User: The target is a DUF3052 domain-containing protein from Cohnella: MSRYSTKTLSERLGLRPYQRLYFEGASLIYLNSLGPSPAGIRFLDSPEGPIDFIHLFVKTQADLEVRVPQLAKHLSPRGMLWVSWPKGCAMPHADVGEEAVAKIGTACGLSGVKDCEIDETWTGRKFVYRKKGRPRSTGFASVPHPAAVGWPDRREFLLASAGAR

The starting design is a 68-residue minibinder: MTLEERRREIVREAIRWLKENPSDNPQVRAKQQMYISIAKQMLKDPDAPITEEHLAELRQLYEQMKAQ

The two are predicted to dock like this:
């Protein structure tokens, strides 16, 4: 057998080539767990939509209830929002759990489609828009693309940083 | 300087170094960009301390970048 059947974290999360990615509340431990990245990935310093892959880490129900609705607005119609919260054994007094995560996802028009253990501390659930609740493409096309408004400044910054050598 | 302040300075220096040393390898470049984004968020959050485990992960990332 030329490879193990165990996938990397990035494969288990469904990261794909040429996606626009945003991470919030992640740590450097998460980065090392992801493994190799697909080609053409574009990372965003802030949630400027549409975004294909969002991974939110929350430690409190308050942050969950504030951030999930806001991030959902930037999620592309076919994108995925991973929401991670602490495992009970890793953080026994955490006030966020599976029920709260499921509830806020449903309230935002999202469907939980997969669970994944991120590491010893974090578990996660993948959310996608339900087909009937998915933002319409015509509506997206009629508003200024947030990346076009803010991205030229950020793209210019990223290019300048890369060339600052 | 406190230990926490020193760890934060190490991460800031790592961000500068990564910006000054962009890889020509697309997978390594993507990893560099992810590191920069995550590290900047951690530095902005006063309730997210930089730990020795984070520094150990930084060293591992650095060695992975060198192997590419």
């Amino acid at each position: 057998m030329s490879r193990y059947s165990t996938k990397t974290l990035s494969e288990r999360l469904g990261l794909r080539p040429y996606q626009r990615l945003y991470f919030e509340g992640a740590s450097l431990i998460y980065l090392n767990s992801l493994g190799p990245s697909p080609a053409g990935i574009r990372f965003l310093d802030s949630p400027e939509g549409p975004i294909d892959f969002i991974h939110l880490f929350v430690k409190t129900q308050a942050d969950l209830e504030v951030r999930v609705p806001q991030l959902a607005k930037h999620l592309s119609p076919r994108g995925m929002l991973w929401v991670s919260w602490p495992k009970g054994c890793a953080m026994p007094h955490a006030d966020v759990g599976e029920e709260a995560v499921a509830k806020i996802g449903t309230a935002c028009g999202l469907s939980g489609v997969k669970d994944c253990e991120i590491d010893e501390t974090w578990t996660g659930r993948k959310f996608v828009y339900r087909k009937k609740g998915r933002p319409r493409s015509t509506g997206f096309a009629s508003v200024p693309h947030p990346a076009a408004v803010g991205w030229p400044d950020r793209r210019e910054f990223l290019l300048a940083s890369a060339g600052a050598r | 300087m406190t230990l926490e302040e020193r760890r934060r300075e190490i991460v800031r220096e790592a961000i500068r170094w990564l910006k000054e040393n962009p890889s020509d390898n697309p997978q390594v470049r993507a990893k560099q960009q992810m590191y920069i984004s995550i590290a900047k968020q951690m530095l902005k959050d006063p309730d997210a301390p930089i730990t020795e485990e984070h520094l150990a992960e930084l060293r591992q990332l650095y060695e992975q970048m060198k192997a590419q």

Where do they meet?

Reply: The binder's second helix lies across target F23, L28, L31 and F43, touching them through M34, Y35, I38 and M42. Binder Q27, K31 and Q41 hydrogen-bond to the target backbone, and the third helix meets target I29 and N32. All structures and outcomes here are computed, not measured.

User: Can the E53Q variant out-bind the starting design?

Reply: No, it is predicted to tie. Binder E53, in the third helix, rests against target I29. Glutamine removes the negative charge and only grazes I29 as the pose shifts. The starting design remains the running best.

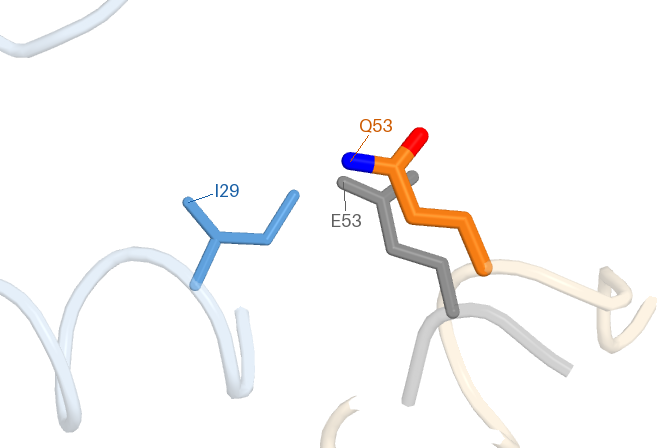
E53Q beside target I29, with the old side chain gray, the new one orange and target residues blue. The close-ups each come from a single predicted structure, whose polar contacts are dashed; the discussion ignores those that don't recur across predictions.

User: For N21S, which way does binding move?

Reply: Neither way, in the prediction. Binder position 21 is in a loop, and neither asparagine nor serine keeps a contact with the target, which may explain the tie despite a shifted pose.

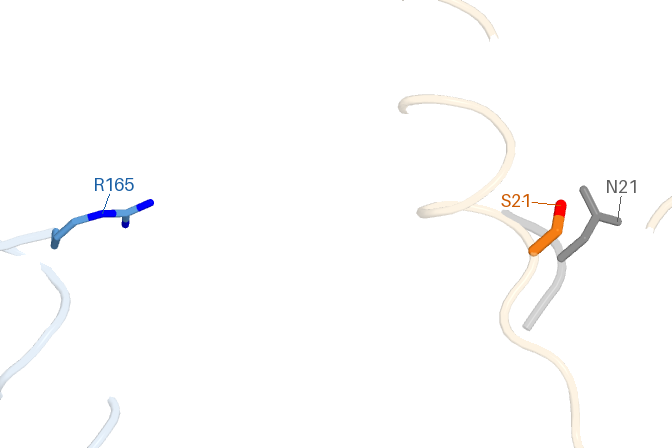
N21S, shown with target R165.

User: Weaker or stronger: the binder with A30K?

Reply: Much weaker, as modelled. Binder A30, in the second helix, just brushes target S37. With lysine, no reliable pose emerges. A long, charged side chain may be hard to accommodate so close to the target.

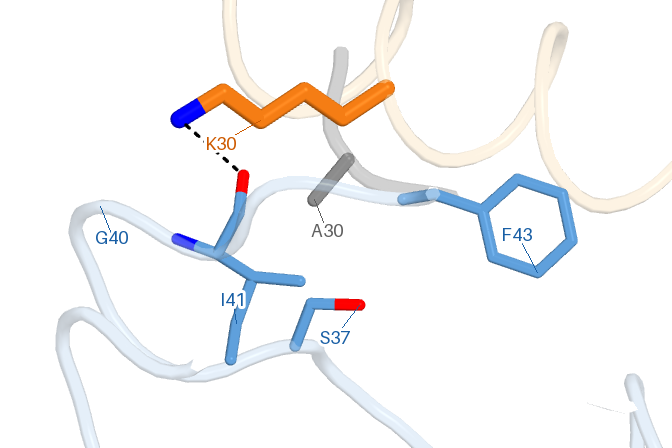
A30K with target S37, G40, I41 and F43.

User: Does K31V cost us anything in binding?

Reply: Yes, predicted binding drops. Binder K31 reaches from the second helix to lie against target L31 and hydrogen-bond to the backbone of L31 and G35. The valine candidate cannot be placed with confidence, plausibly because its short side chain offers no hydrogen bonds.

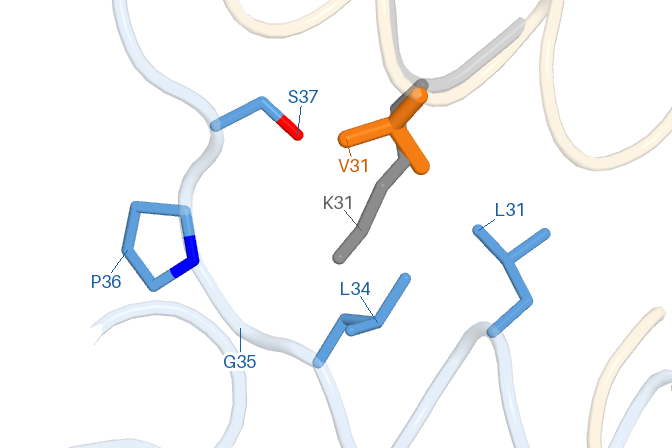
K31V laid onto the earlier pose, with target L31 and G35.

User: Does K19R bring about stronger binding than the running best?

Reply: No, computed binding matches it. The pose moves, but neither lysine nor arginine at this position in the binder's first helix holds a lasting target contact.

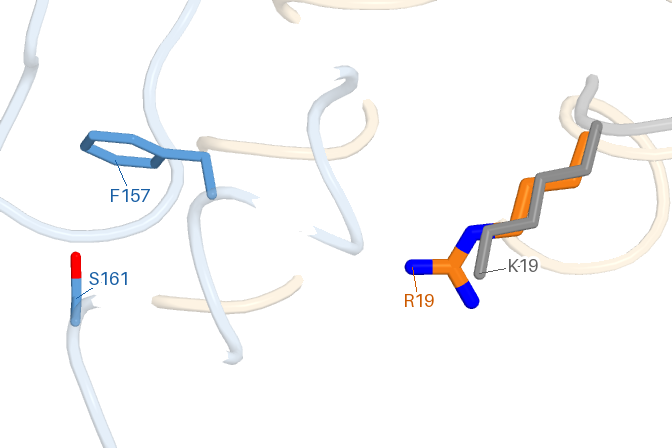
K19R, shown with target F157 and S161.

User: Is K40R an upgrade?

Reply: No, more of a predicted sidegrade. Binder K40, in the second helix, forms a salt bridge with target D45. Arginine keeps both the positive charge and the bridge in a shifted pose, so the two seem interchangeable.

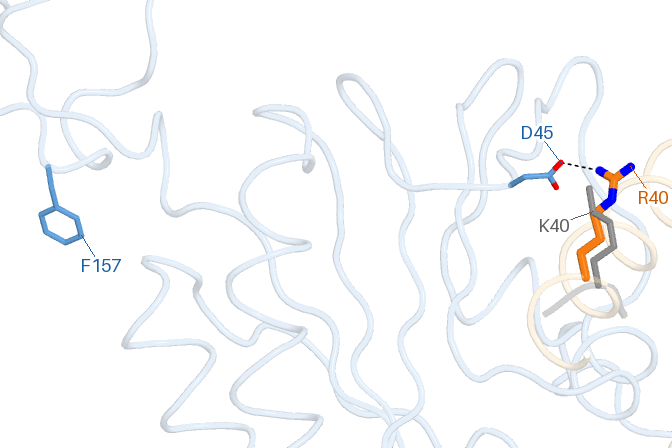
K40R with target D45 and F157.

User: Can K19W out-bind the running best?

Reply: No, the modelled result is a tie. Where binder K19 has no steady partner, tryptophan lies against target W151 and R154 and hydrogen-bonds to the P152 backbone in an altered pose. These added contacts bring no evident benefit.

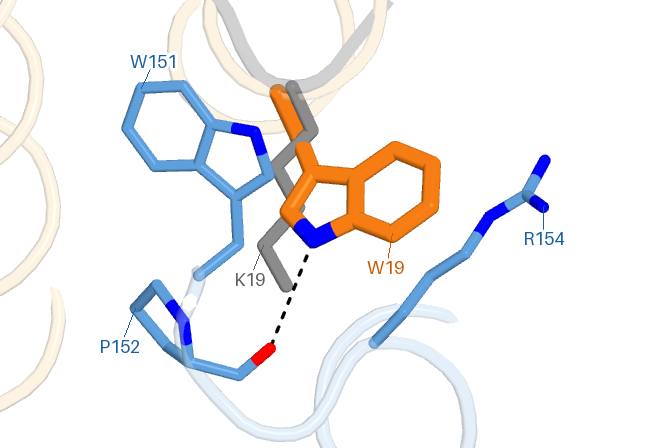
K19W with target W151, P152 and R154, the old binder laid onto the new pose.

User: In which direction does S37F take binding?

Reply: Downward: predicted binding deteriorates. Binder S37, in the second helix, lightly touches target L44 and D45. Phenylalanine leaves the pose uncertain, perhaps because its large, nonpolar ring fits poorly beside the aspartate.

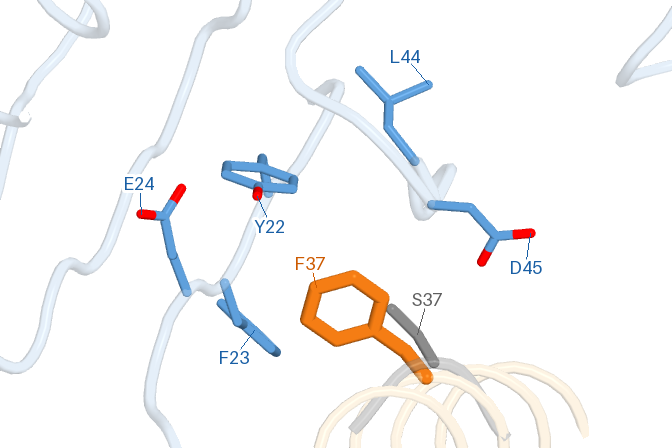
S37F laid onto the earlier pose, with target Y22, F23, E24, L44 and D45.

User: Is the binder weaker or stronger with M34H?

Reply: Far weaker, by prediction. Binder M34, in the second helix, nestles among target F23, L31 and F43, while the histidine candidate finds no dependable pose. That hydrophobic patch probably suits flexible methionine better than a rigid, polar ring.

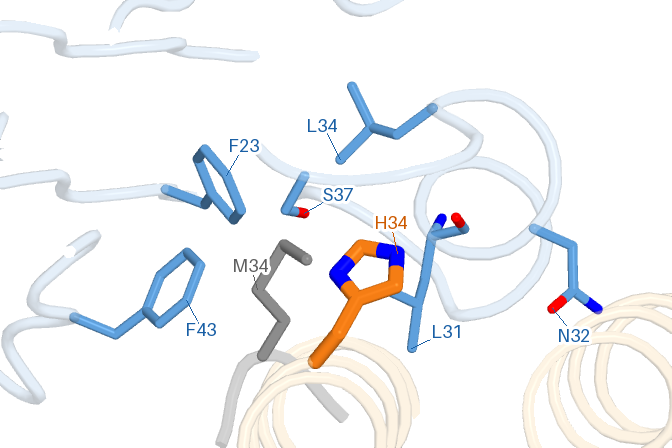
M34H laid onto the earlier pose, with target F23, L31 and F43.

User: Does E53R cost any binding?

Reply: No, it is predicted to gain binding. Arginine rests on target I29, as binder E53 does, and the pose shifts. That contact alone does not explain the gain. Since neutral glutamine only ties, positive charge or extra reach may matter. E53R is carried forward into the running best.

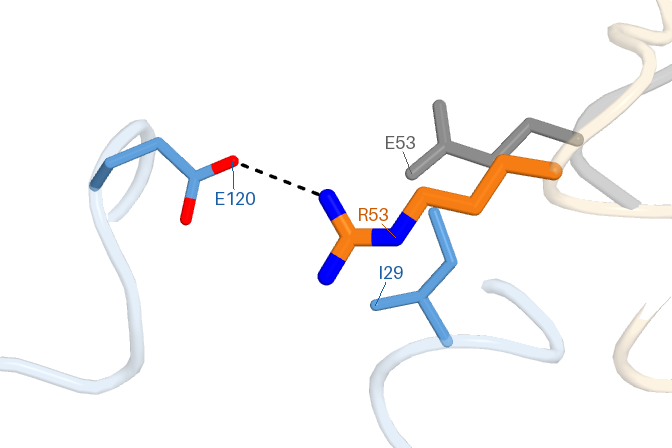
E53R with target I29 and E120.

User: Does adding I38V bring about stronger binding?

Reply: Yes, stronger binding is predicted. In the binder's second helix, valine touches target A26, S27, L28 and L31, just as isoleucine does. Elsewhere, binder L58 gains contact with target L28, while binder K31 stops leaning on target L31. The smaller side chain may let the helices settle more snugly. The running best is now E53R/I38V.

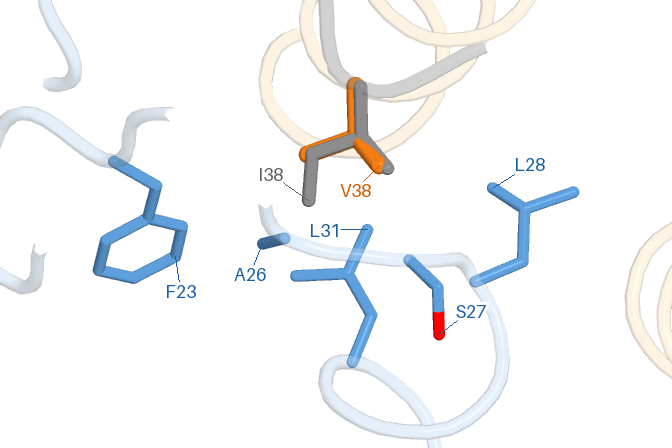
I38V with target F23, A26, S27, L28 and L31.

User: Would E57Q be an upgrade?

Reply: No, it is modelled as a sidegrade. Binder E57, in the third helix, touches target L28 and N32 and hydrogen-bonds to N32. Glutamine keeps all this and also meets target I29 in a shifted pose, without a clear gain. The mutation is not kept.

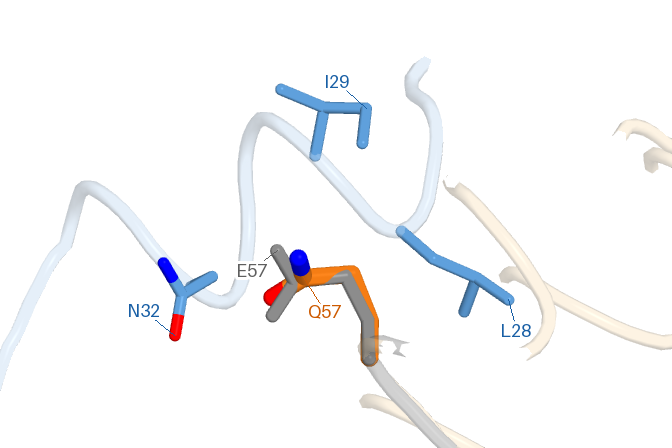
E57Q with target L28, I29 and N32, the old binder laid onto the new pose.

User: Can the A39E candidate out-bind the running best?

Reply: No, it is predicted to fall far short. Binder A39, in the second helix, makes only glancing contact with target L28, and glutamate yields no trustworthy pose. Added bulk and charge beside that leucine are a plausible cause.

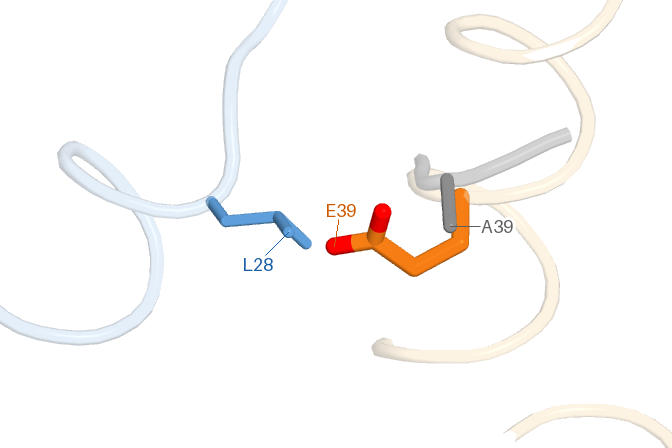
A39E laid onto the earlier pose, with target L28.

User: For E57I, what is the direction of any change in binding?

Reply: Upward: predicted binding improves greatly. Isoleucine gives up the hydrogen bond from binder E57 to target N32, but still touches L28 and N32 and adds I29. Binder A30 also gains contact with target I41. Glutamine at 57 reaches the same residues and only ties, so the benefit likely comes from placing a hydrophobic side chain against target L28 and I29. The running best becomes E53R/I38V/E57I.

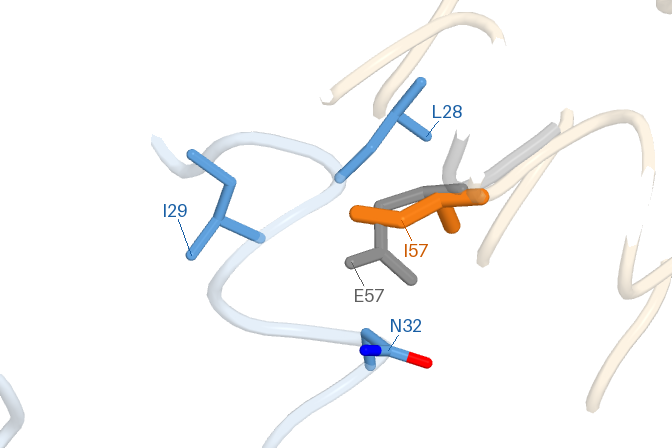
E57I with target L28, I29 and N32.

User: Weaker or stronger: this running best with K40R?

Reply: Neither, as computed. This time arginine only skims target D45, losing the salt bridge that binder K40 makes. The tie suggests the bridge contributes little, and lysine stays.

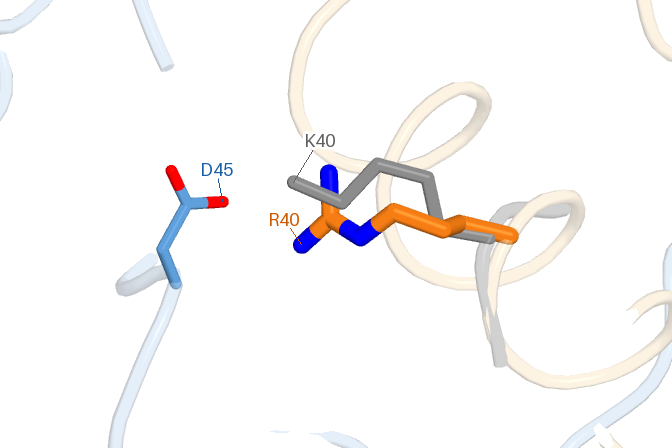
K40R with target D45.

User: Does V38Q cost us anything?

Reply: Yes, a great deal of predicted binding. In the running best, binder V38 fits against target F23, A26, S27, L28 and L31. Glutamine hydrogen-bonds to the backbone of F23 and A26 but loses S27 and L28. Binder K31 gains a hydrogen bond to the target G35 backbone, while binder K40, Q41 and M42 lose their links to target D45, F23 and S27, respectively. The new bonds apparently cannot repay the disturbed fit.

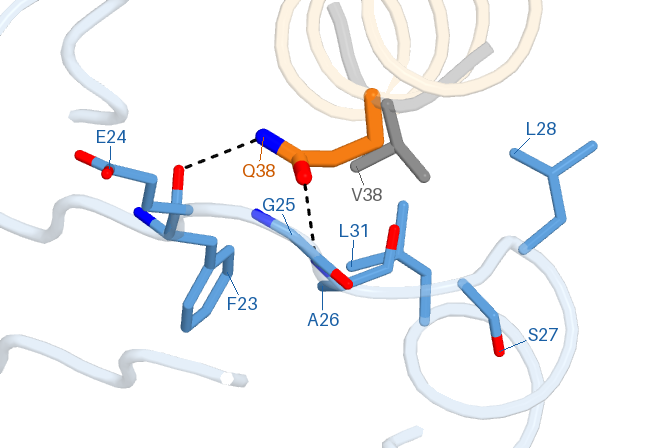
V38Q with target F23, A26, S27, L28 and L31.

User: Does A30L give stronger binding than the running best?

Reply: No, expected binding is about level. Binder A30 touches target I41, and leucine extends to F43 as well. However, binder M34 loses target I41 and binder V38 loses target F23, so gains and losses may cancel. Alanine stays.

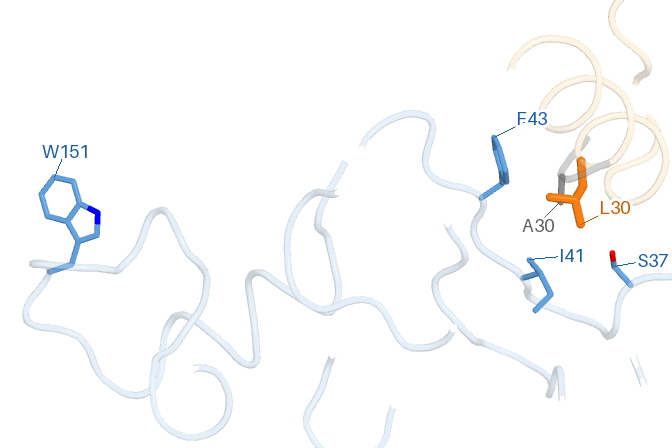
A30L with target S37, I41, F43 and W151.

User: Is A30T an upgrade?

Reply: No, a sidegrade in the prediction. Threonine keeps alanine's contact with target I41. The pose shifts, and binder M34 and V38 again lose target I41 and F23, respectively. With leucine and threonine both tolerated, lysine's trouble may be its charge or length, though that mutation is modelled on the starting design.

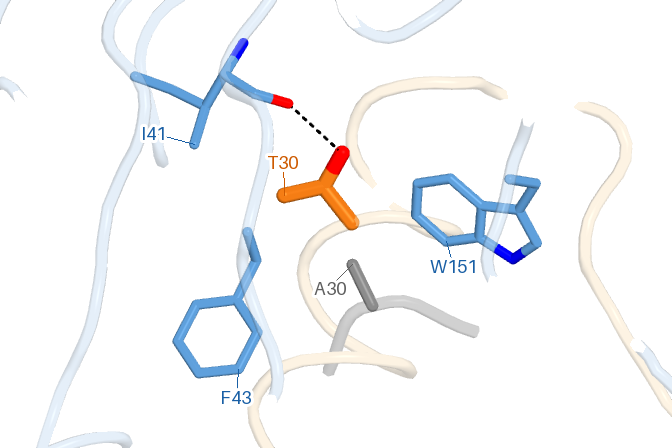
A30T with target I41, F43 and W151.

User: Which candidate is best overall?

Reply: E53R/I38V/E57I, which is predicted to bind far better than the start and has a confidently modelled interface. Its sequence is: MTLEERRREIVREAIRWLKENPSDNPQVRAKQQMYISVAKQMLKDPDAPITERHLAILRQLYEQMKAQ

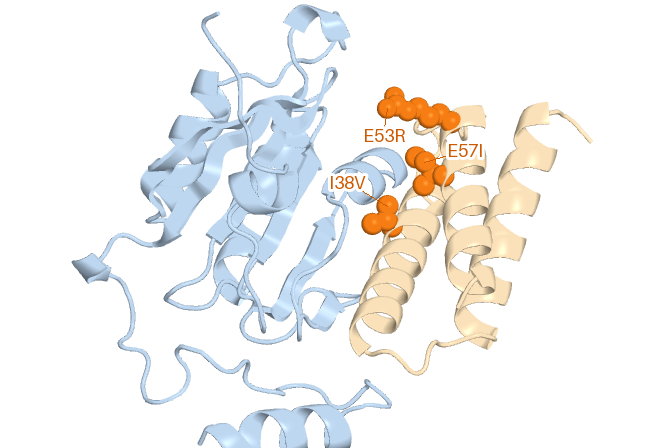
The whole final complex, with the target pale blue, the binder pale orange and the side chains changed by E53R/I38V/E57I as orange spheres.

User: What does this target want from a binder?

Reply: The predictions favor hydrophobic cover from the second and third helices. On the second, binder M34, Y35, V38 and M42 together cover target F23, L28, L31, I41 and F43. Position 34 suits a flexible, nonpolar side chain, and 38 a compact one, with valine ahead of isoleucine. On the third, binder H54, I57 and L58 gather around target L28 and I29, and nonpolar isoleucine at 57 gives the largest predicted gain.

Polar contacts surround this core. Binder Q27 and Q41 hydrogen-bond to the target backbone, and binder D45 and D47 engage target K59. Binder R53 forms a salt bridge with target E120 in the final model, a possible reason arginine is favored. Position 40 accepts lysine or arginine, 31 prefers lysine to valine, and 30 tolerates alanine, leucine or threonine. The mutations at binder 19 and 21 make little difference.

The predictions favor avoiding polar replacements at binder 34 and 38, charged ones such as lysine at 30 or glutamate at 39, and a bulky ring at 37. Extra contacts alone do not ensure better predicted binding; the side chain's size and polarity appear to matter more.